Side-chain edits to a nanobody against a glutaredoxin domain-containing protein

The nanobody covers a largely hydrophobic surface of helices and adjoining loops on a glutaredoxin domain-containing protein from Pentapetalae plants. All structures and binding outcomes described here come from computational prediction, not from measurement.

Target sequence: MQTPTPTKVHELVAENTVIVFGQRGCCMCYVMKLLLLGLGVNPAIFGLDDGDVEDVSNELLKISGESSVELPVVFVGGKLFGGLERLMAMHITGELVPILKEAKALWL

Starting nanobody sequence: QVQLVESGGGLVQAGGSLRLSCAASGFTETIASMRWYRQAPGKEREWVAAINVILGTPYYADSVKGRFTISRDNAKNTVYLQMNSLKPEDTAVYYCNVIAADPDLGVSVYWGQGTQVTVSA

Modelled complex:
Amino acid sequence: MQTPTPTKVHELVAENTVIVFGQRGCCMCYVMKLLLLGLGVNPAIFGLDDGDVEDVSNELLKISGESSVELPVVFVGGKLFGGLERLMAMHITGELVPILKEAKALWL
Amino acid sequence: QVQLVESGGGLVQAGGSLRLSCAASGFTETIASMRWYRQAPGKEREWVAAINVILGTPYYADSVKGRFTISRDNAKNTVYLQMNSLKPEDTAVYYCNVIAADPDLGVSVYWGQGTQVTVSA
């Protein structure tokens, strides 16, 4: 995989209703994908090689306006939603499905 | 070799109940979702219910909420659809559907051959 340009990162976030950014081979990316598929969402997955993590993370910070980001993370409707811990917390509270419906992400 | 085997369909009077089963076997991938769809004659196939296998959370189409219950036996990789208060409008072929993914993030979609449910007035 080639190092993505800043324009490519912006396009990925803008063009995919739900996208996960994570390190290639990370088991948490797989868990996130399984969880989202179970909710009826087929996320785009962008797997980063180790050398790309800093550059892509910096672009994701610019897009989200956040002060830090720790991979893997999911973007919903072009906005940073969070990582696996946030997904699980929102599922437990029953808030996750309504958020995905509002973004028109559900694949049902 | 992946297999989805539906059972439990049949003829029942309106107001009656049926329980459908779908046994999933032969998977090397992790099952993420087990689902039921139905197709009435002359109509498009429609989603009925789903269960998130990772979280155990069920979901329902509005037309069946309160009447149908989806559940899963984790030990047997079997999903059930308990259908109560059946109406003639529920008459359809019911299909089991499984979404699975492997560690390389490939997604596979599997369909059963279907089981007929007929609800007489």
């Amino acid at each position: 995989m080639q190092t993505p340009t800043p324009t490519k990162v912006h396009e990925l976030v803008a063009e995919n209703t739900v996208i996960v950014f994570g390190q290639r081979g990370c088991c948490m990316c797989y868990v996130m994908k399984l969880l989202l598929l179970g909710l009826g969402v087929n996320p785009a997955i962008f797997g980063l090689d180790d050398g790309d993590v800093e550059d892509v993370s910096n672009e994701l910070l610019k897009i989200s306006g956040e002060s830090s980001v720790e991979l893997p993370v999911v973007f919903v409707g072009g906005k940073l939603f969070g990582g696996l811990e946030r997904l699980m917390a929102m599922h437990i509270t029953g808030e996750l499905v309504p958020i995905l419906k509002e973004a028109k992400a559900l694949w049902l | 070799q992946v297999q989805l085997v539906e059972s439990g369909g049949g003829l029942v009077q309106a107001g009656g109940s049926l329980r459908l089963s779908c046994a999933a076997s032969g998977f090397t991938e992790t099952i993420a979702s087990m689902r039921w769809y139905r197709q009435a004659p002359g109509k498009e196939r429609e989603w009925v219910a789903a269960i998130n296998v990772i979280l155990g959370t069920p979901y329902y189409a509005d037309s069946v909420k309160g009447r149908f219950t989806i559940s899963r036996d984790n030990a047997k990789n079997t999903v059930y659809l308990q259908m109560n208060s059946l109406k003639p409008e529920d008459t359809a072929v019911y299909y089991c559907n499984v979404i699975a993914a492997d560690p390389d993030l490939g997604v596979s979609v599997y369909w059963g051959q279907g089981t007929q449910v007929t609800v007489s007035a």

Numbering is sequential along each chain, not by an antibody scheme. Every edit is to the nanobody, and target residues are marked as such. Each variant is compared with the baseline, the best design so far.

The first variant changes Asn52 to His in CDR2 and Val107 to Thr in CDR3. Asn52 hydrogen-bonds to the target's Leu35 backbone and touches its Gly38; Val107 lies against target Leu37. The variant is expected to be a stronger binder and becomes the baseline. His52 keeps those contacts and adds packing on target Leu35 and Leu39, while Thr107 adds a hydrogen bond to target Lys33. Either addition could explain the gain.

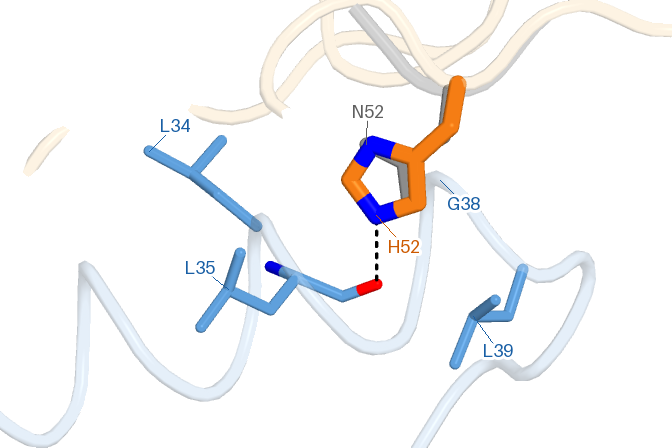
Asn52 to His beside target Leu35, Gly38 and Leu39, with the old side chain gray, the new one orange and target residues blue. Only one of the repeated predictions is pictured each time, with dashes for its possible hydrogen bonds; only those that persist from model to model count as bonds in the text.

Next come His52 to Gln, Leu105 to Ile and Thr107 to Met. Besides the contacts just gained, these affect Leu105 of CDR3, which rests on target Tyr30, Lys33 and Ile45. A much weaker binder is expected, and no reliable complex emerges. Losing the histidine ring and threonine hydroxyl may contribute.

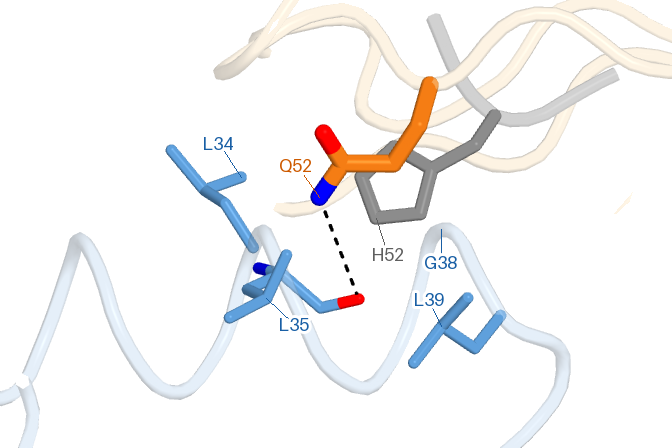
His52 to Gln near target Leu35, Gly38 and Leu39.

His52 to Asn is then combined with Asp102 to Ser and Pro103 to Val in CDR3, where Asp102 grazes target Tyr30 and Pro103 packs against it. This variant is expected to bind more weakly. Both CDR3 contacts persist, but Asn52 retains only target Gly38, suggesting that the ring fills this site better.

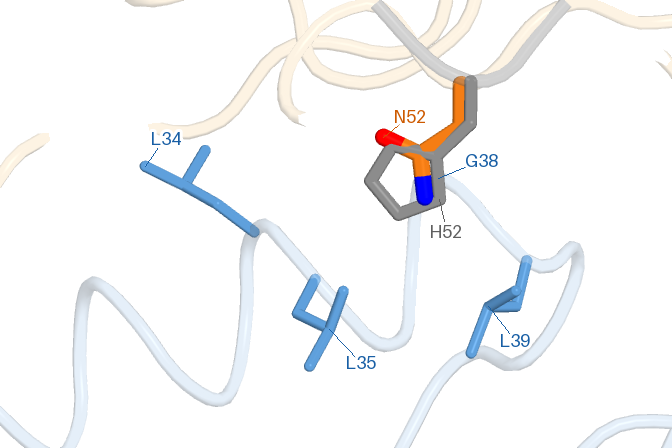
His52 to Asn near target Leu35, Gly38 and Leu39.

Ala32 to Gly in CDR1 is paired with Ile54 to Tyr in CDR2. Both original residues touch target Leu34, with Ala32 also reaching its Leu37 and Ile54 its Leu35. Much weaker binding is expected, with no dependable placement. Glycine removes a packing methyl, and tyrosine may crowd the helix.

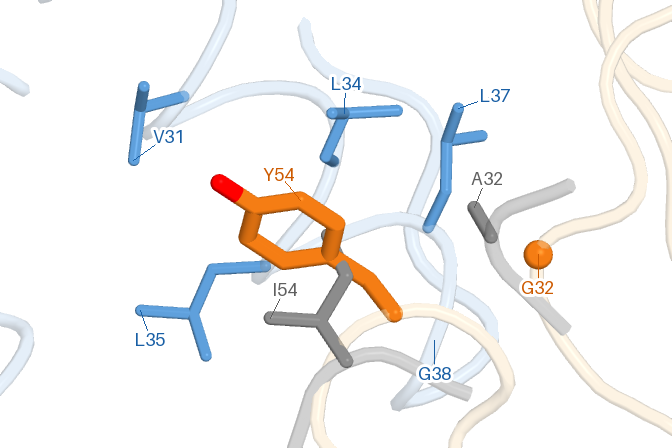
Ala32 to Gly and Ile54 to Tyr near target Leu34, Leu35 and Leu37.

Another variant carries Ala32 to Ile, Ile99 to Ala and Leu105 to Tyr. Ala32 and Ile99 of CDR3 share target Leu37, while Leu105 covers target Ile45. It is expected to be a far weaker binder and finds no convincing pose. Crowding at 32 or a gap at 99 could be responsible.

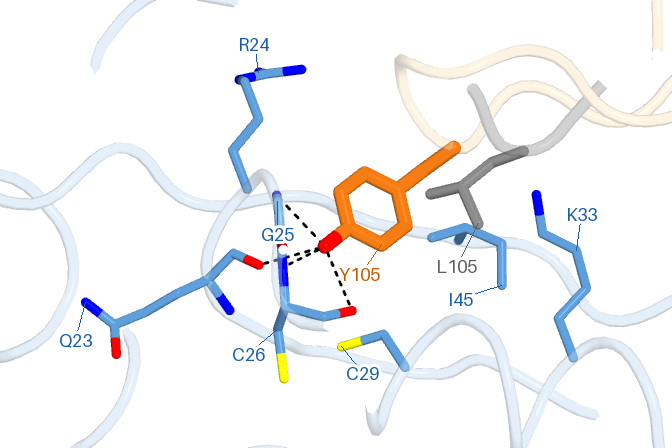
Leu105 to Tyr near target Cys29, Lys33 and Ile45.

Within CDR3, Ile99 to Trp, Leu105 to Phe and Gly106 to Leu enlarge residues that meet target Leu37, Ile45 and, marginally, Lys33, respectively. Expected binding is essentially unchanged, so the baseline stays. Trp99 additionally reaches target Gly40 and Phe105 target Cys29, but CDR2 loses packing on target His91 and Val97, possibly offsetting the gains.

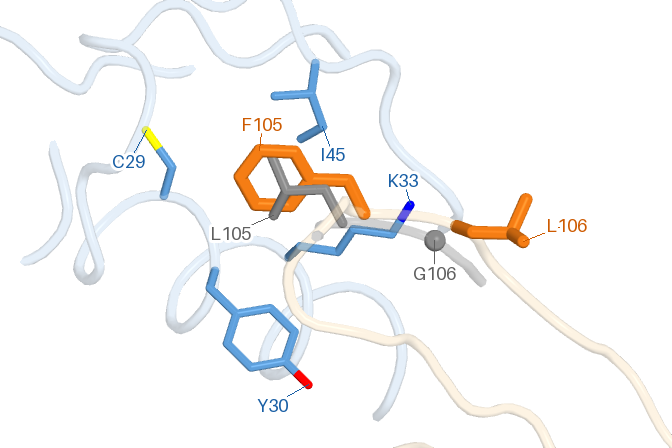
Leu105 to Phe and Gly106 to Leu near target Cys29, Tyr30, Lys33 and Ile45.

Ser33 to Ile alters a CDR1 residue lying against target Gly38, and Ile54 to Val shortens one touching target Leu34 and Leu35. The pair is expected to bind far more weakly and yields no trustworthy complex. Close approach to a glycine may leave little room for isoleucine.

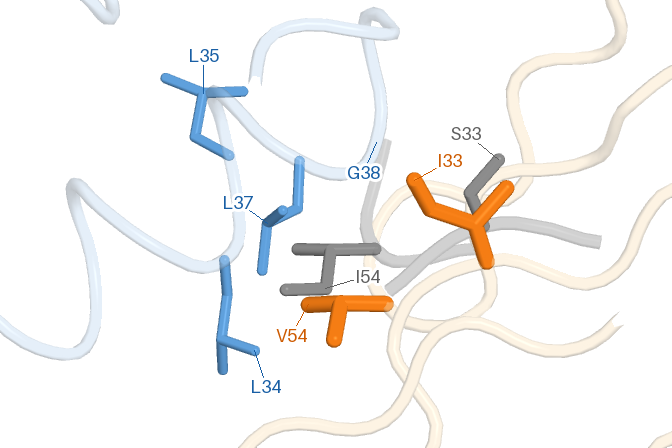
Ser33 to Ile and Ile54 to Val near target Leu34, Leu35 and Gly38.

His52 to Phe replaces the hydrogen-bond partner of the target's Leu35 backbone, while Gly106 to Pro changes a residue skimming target Lys33. The expectation is a much weaker binder, without a settled pose. Phenylalanine cannot supply that bond, and proline may distort CDR3.

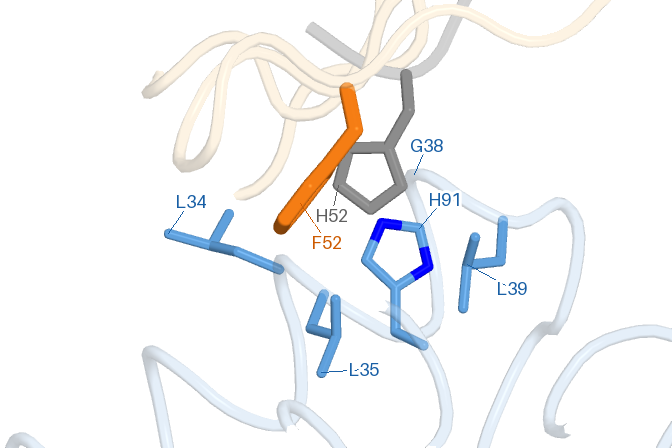
His52 to Phe near target Leu35, Gly38 and Leu39.

Thr57 to Ser and Tyr59 to Leu in CDR2 accompany Gly106 to Asp. Thr57 hydrogen-bonds to and packs against target His91, Tyr59 covers target Leu39 and Val97, and Gly106 brushes target Lys33. A stronger binder is expected, and all three edits enter the baseline. Ser57 keeps the hydrogen bond, while Leu59 and Asp106 make only glancing contact. Elsewhere, nanobody Arg35 now bonds to the target's Trp107 backbone and, with framework Tyr37, packs on target Leu108. The smaller CDR2 side chains may let this target loop settle closer.

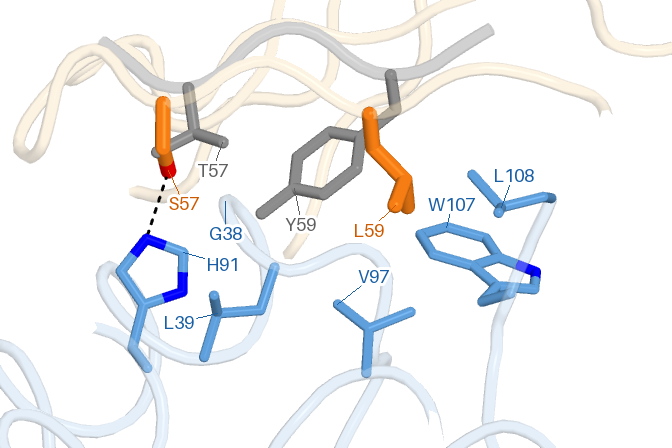
Tyr59 to Leu and Thr57 to Ser near target Leu39, His91, Val97 and Leu108.

Leu55 to Glu, Ala101 to Trp and Val109 to Leu follow. Leu55 of CDR2 sits among target Leu35, Met88 and His91; in CDR3, the Ala101 backbone bonds to target Tyr30 and Val109 touches target Trp107. This variant is expected to be a much weaker binder. Leu109 keeps its contact, but Glu55 retains only target His91, and Trp101 spreads over the helix while losing the backbone bond. Charge in a hydrophobic patch and displacement by tryptophan are plausible causes.

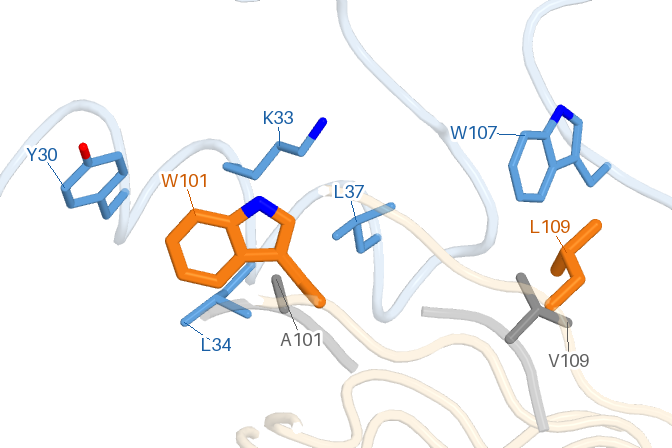
Ala101 to Trp and Val109 to Leu near target Tyr30, Lys33, Leu34 and Trp107.

Thr30 to Ile changes a CDR1 residue that hydrogen-bonds to target Tyr30 and touches target Leu34. With it come Val53 to Ala and Ser108 to Tyr, at positions without lasting target contact. Binding is expected to be stronger, making this the new baseline. Ile30 packs on both target residues, and Ala101 gains contact with target Lys33. Hydrophobic packing may outweigh the lost hydrogen bond, although the other edits could act indirectly.

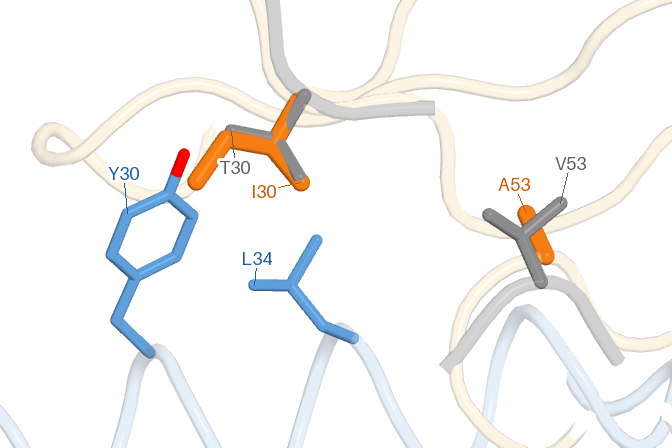
Thr30 to Ile and Val53 to Ala, with target Tyr30 and Leu34.

Leu55 to Asp, Leu59 to Asn and Leu105 to Trp replace leucines that respectively pack near target Met88, graze target Leu39, and cover target Cys29 through Ile45 at several points. Far weaker binding is expected. Asp55 only hydrogen-bonds to target His91, Asn59 disengages, Trp105 trades side-chain packing on target Lys33 for Gly47, and Arg35 loses its bond. An acid at 55 again appears a poor match.

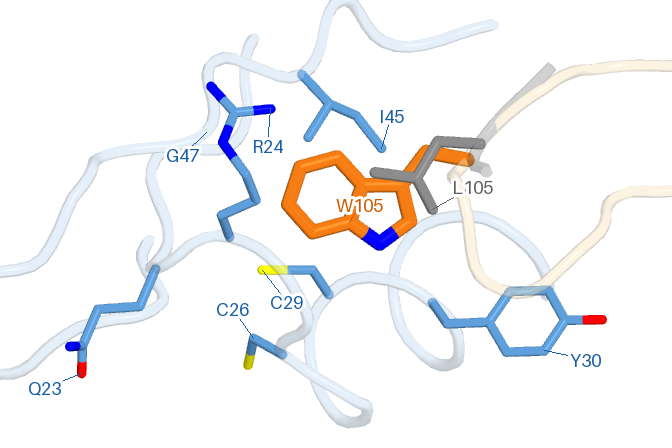
Leu105 to Trp near target Cys29, Tyr30, Ile45 and Gly47.

In CDR1, Ala32 to Leu enlarges the residue facing target Leu34 and Leu37, and Arg35 to Ile removes the partner of the target's Trp107 backbone. The result is expected to be a much weaker binder, with no credible complex. Crowding and the missing hydrogen bond are both possible reasons.

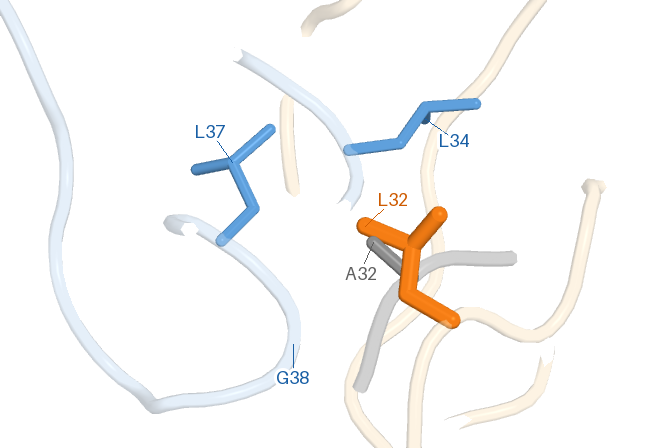
Ala32 to Leu near target Leu34, Leu37 and Gly38.

Ala32 to Pro, at that same contact, joins Asp102 to Gly at the edge of target Tyr30 and Leu105 to Val over target Ile45. Binding is expected to be far weaker, and the placement is uncertain. Proline and glycine may reshape their loops, while valine has less reach.

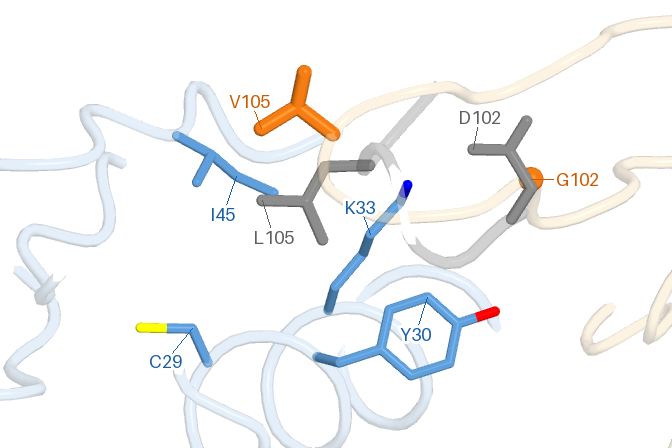
Leu105 to Val and Asp102 to Gly near target Cys29, Tyr30, Lys33 and Ile45.

Ile30 to Leu alters the side chain on target Tyr30 and Leu34, and Asp102 to Val one that skims target Tyr30. A much weaker binder is expected. Both positions keep their contacts and only Ala101's packing on target Lys33 disappears, so the contacts do not explain so large a drop.

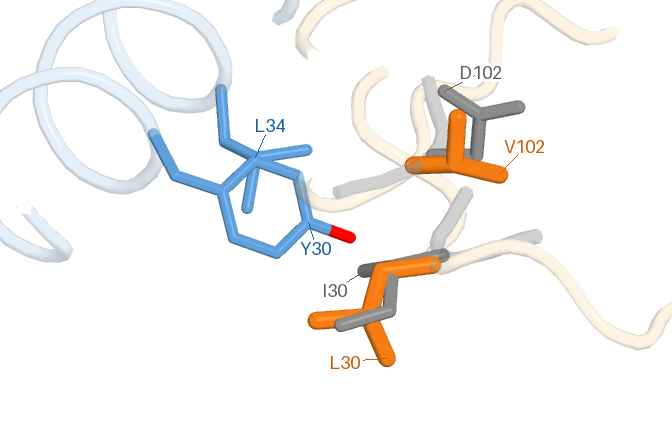
Ile30 to Leu and Asp102 to Val near target Tyr30 and Leu34.

Pro103 to Ile and Leu105 to Tyr change two residues resting on target Tyr30. This variant is expected to be a weaker binder. Ile103 keeps that contact, and Tyr105 bonds to the target's Cys26 backbone but stops packing on its Lys33. Arg35 and Tyr37 lose target Leu108, suggesting that the nanobody shifts.

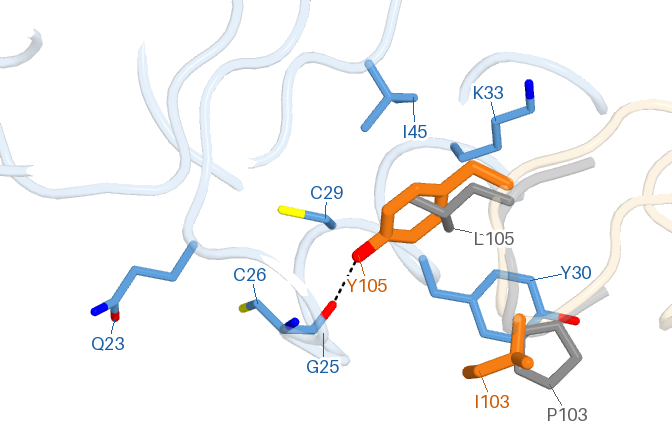
Leu105 to Tyr and Pro103 to Ile near target Cys26, Tyr30 and Ile45.

Ile30 to Thr and His52 to Asn restore starting residues at the contacts with target Tyr30 and Leu35, alongside Ala101 to Val beside target Lys33. Weaker binding is expected. Thr30 regains its hydrogen bond and Val101 packs more widely, but Asn52 meets only target Gly38, and Ile54 and Pro103 lose their packing. These losses probably outweigh the gains.

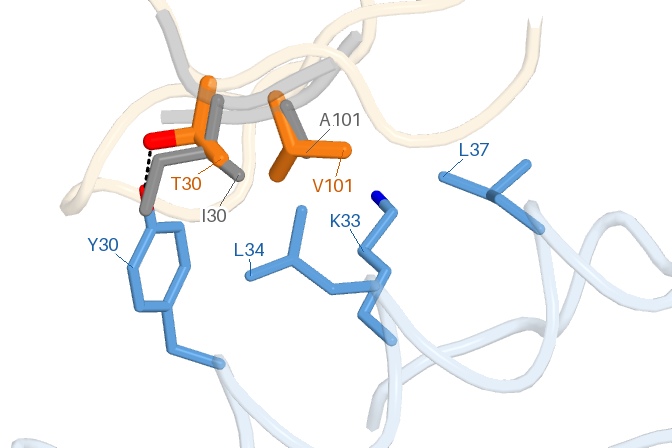
Ala101 to Val and Ile30 to Thr near target Tyr30, Lys33 and Leu34.

Arg35 to Met, Ile54 to Thr and Leu105 to Tyr alter contacts with target Trp107, Leu34 and Ile45, respectively. The combination is expected to bind much more weakly. Tyr105 again reaches target Cys26, but Met35 keeps only target Leu108, Thr54 disengages and Leu55 loses target Met88. The new bond apparently cannot compensate.

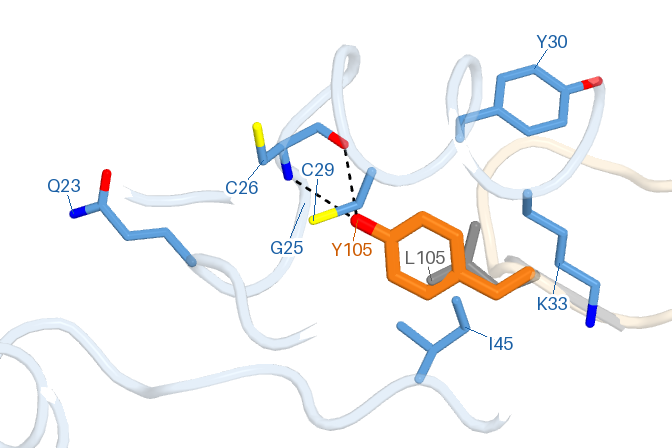
Leu105 to Tyr near target Cys26, Cys29, Tyr30 and Ile45.

The best design carries Thr30 to Ile, Asn52 to His, Val53 to Ala, Thr57 to Ser, Tyr59 to Leu, Gly106 to Asp, Val107 to Thr and Ser108 to Tyr. It is expected to be a much stronger binder than the start, with a confidently modelled interface.

Final nanobody sequence: QVQLVESGGGLVQAGGSLRLSCAASGFTEIIASMRWYRQAPGKEREWVAAIHAILGSPLYADSVKGRFTISRDNAKNTVYLQMNSLKPEDTAVYYCNVIAADPDLDTYVYWGQGTQVTVSA

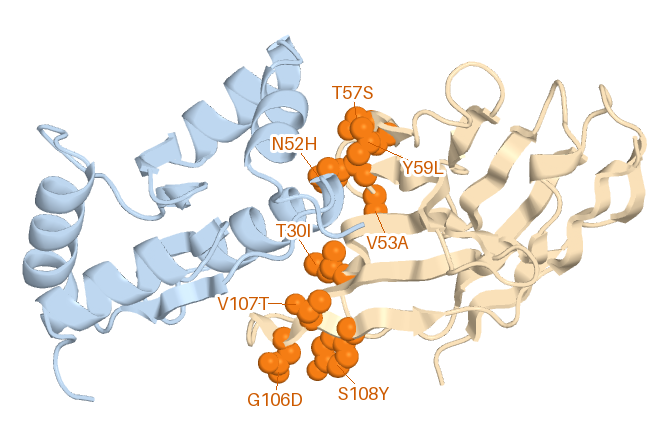
The final complex, with the target pale blue, the nanobody pale orange and side chains differing from the start as orange spheres.

Because edits come in groups, individual preferences remain inferences. The predictions favor hydrophobic cover of the target helix bearing Tyr30, Leu34 and Leu37, supplied by nanobody Ile30, a small Ala32, Ile54, Ala101 and Pro103. Nanobody Leu55 suits the patch around target Met88, and leucine, or possibly phenylalanine, at 105 suits target Ile45. The favored hydrogen bonds run from His52 and Arg35 to the target backbone, from Ser57 to target His91 and from Thr107 to target Lys33. The predictions disfavor variants with an acid at 55 or tyrosine at 105, and those replacing Ala32, Arg35, His52 or Ile54.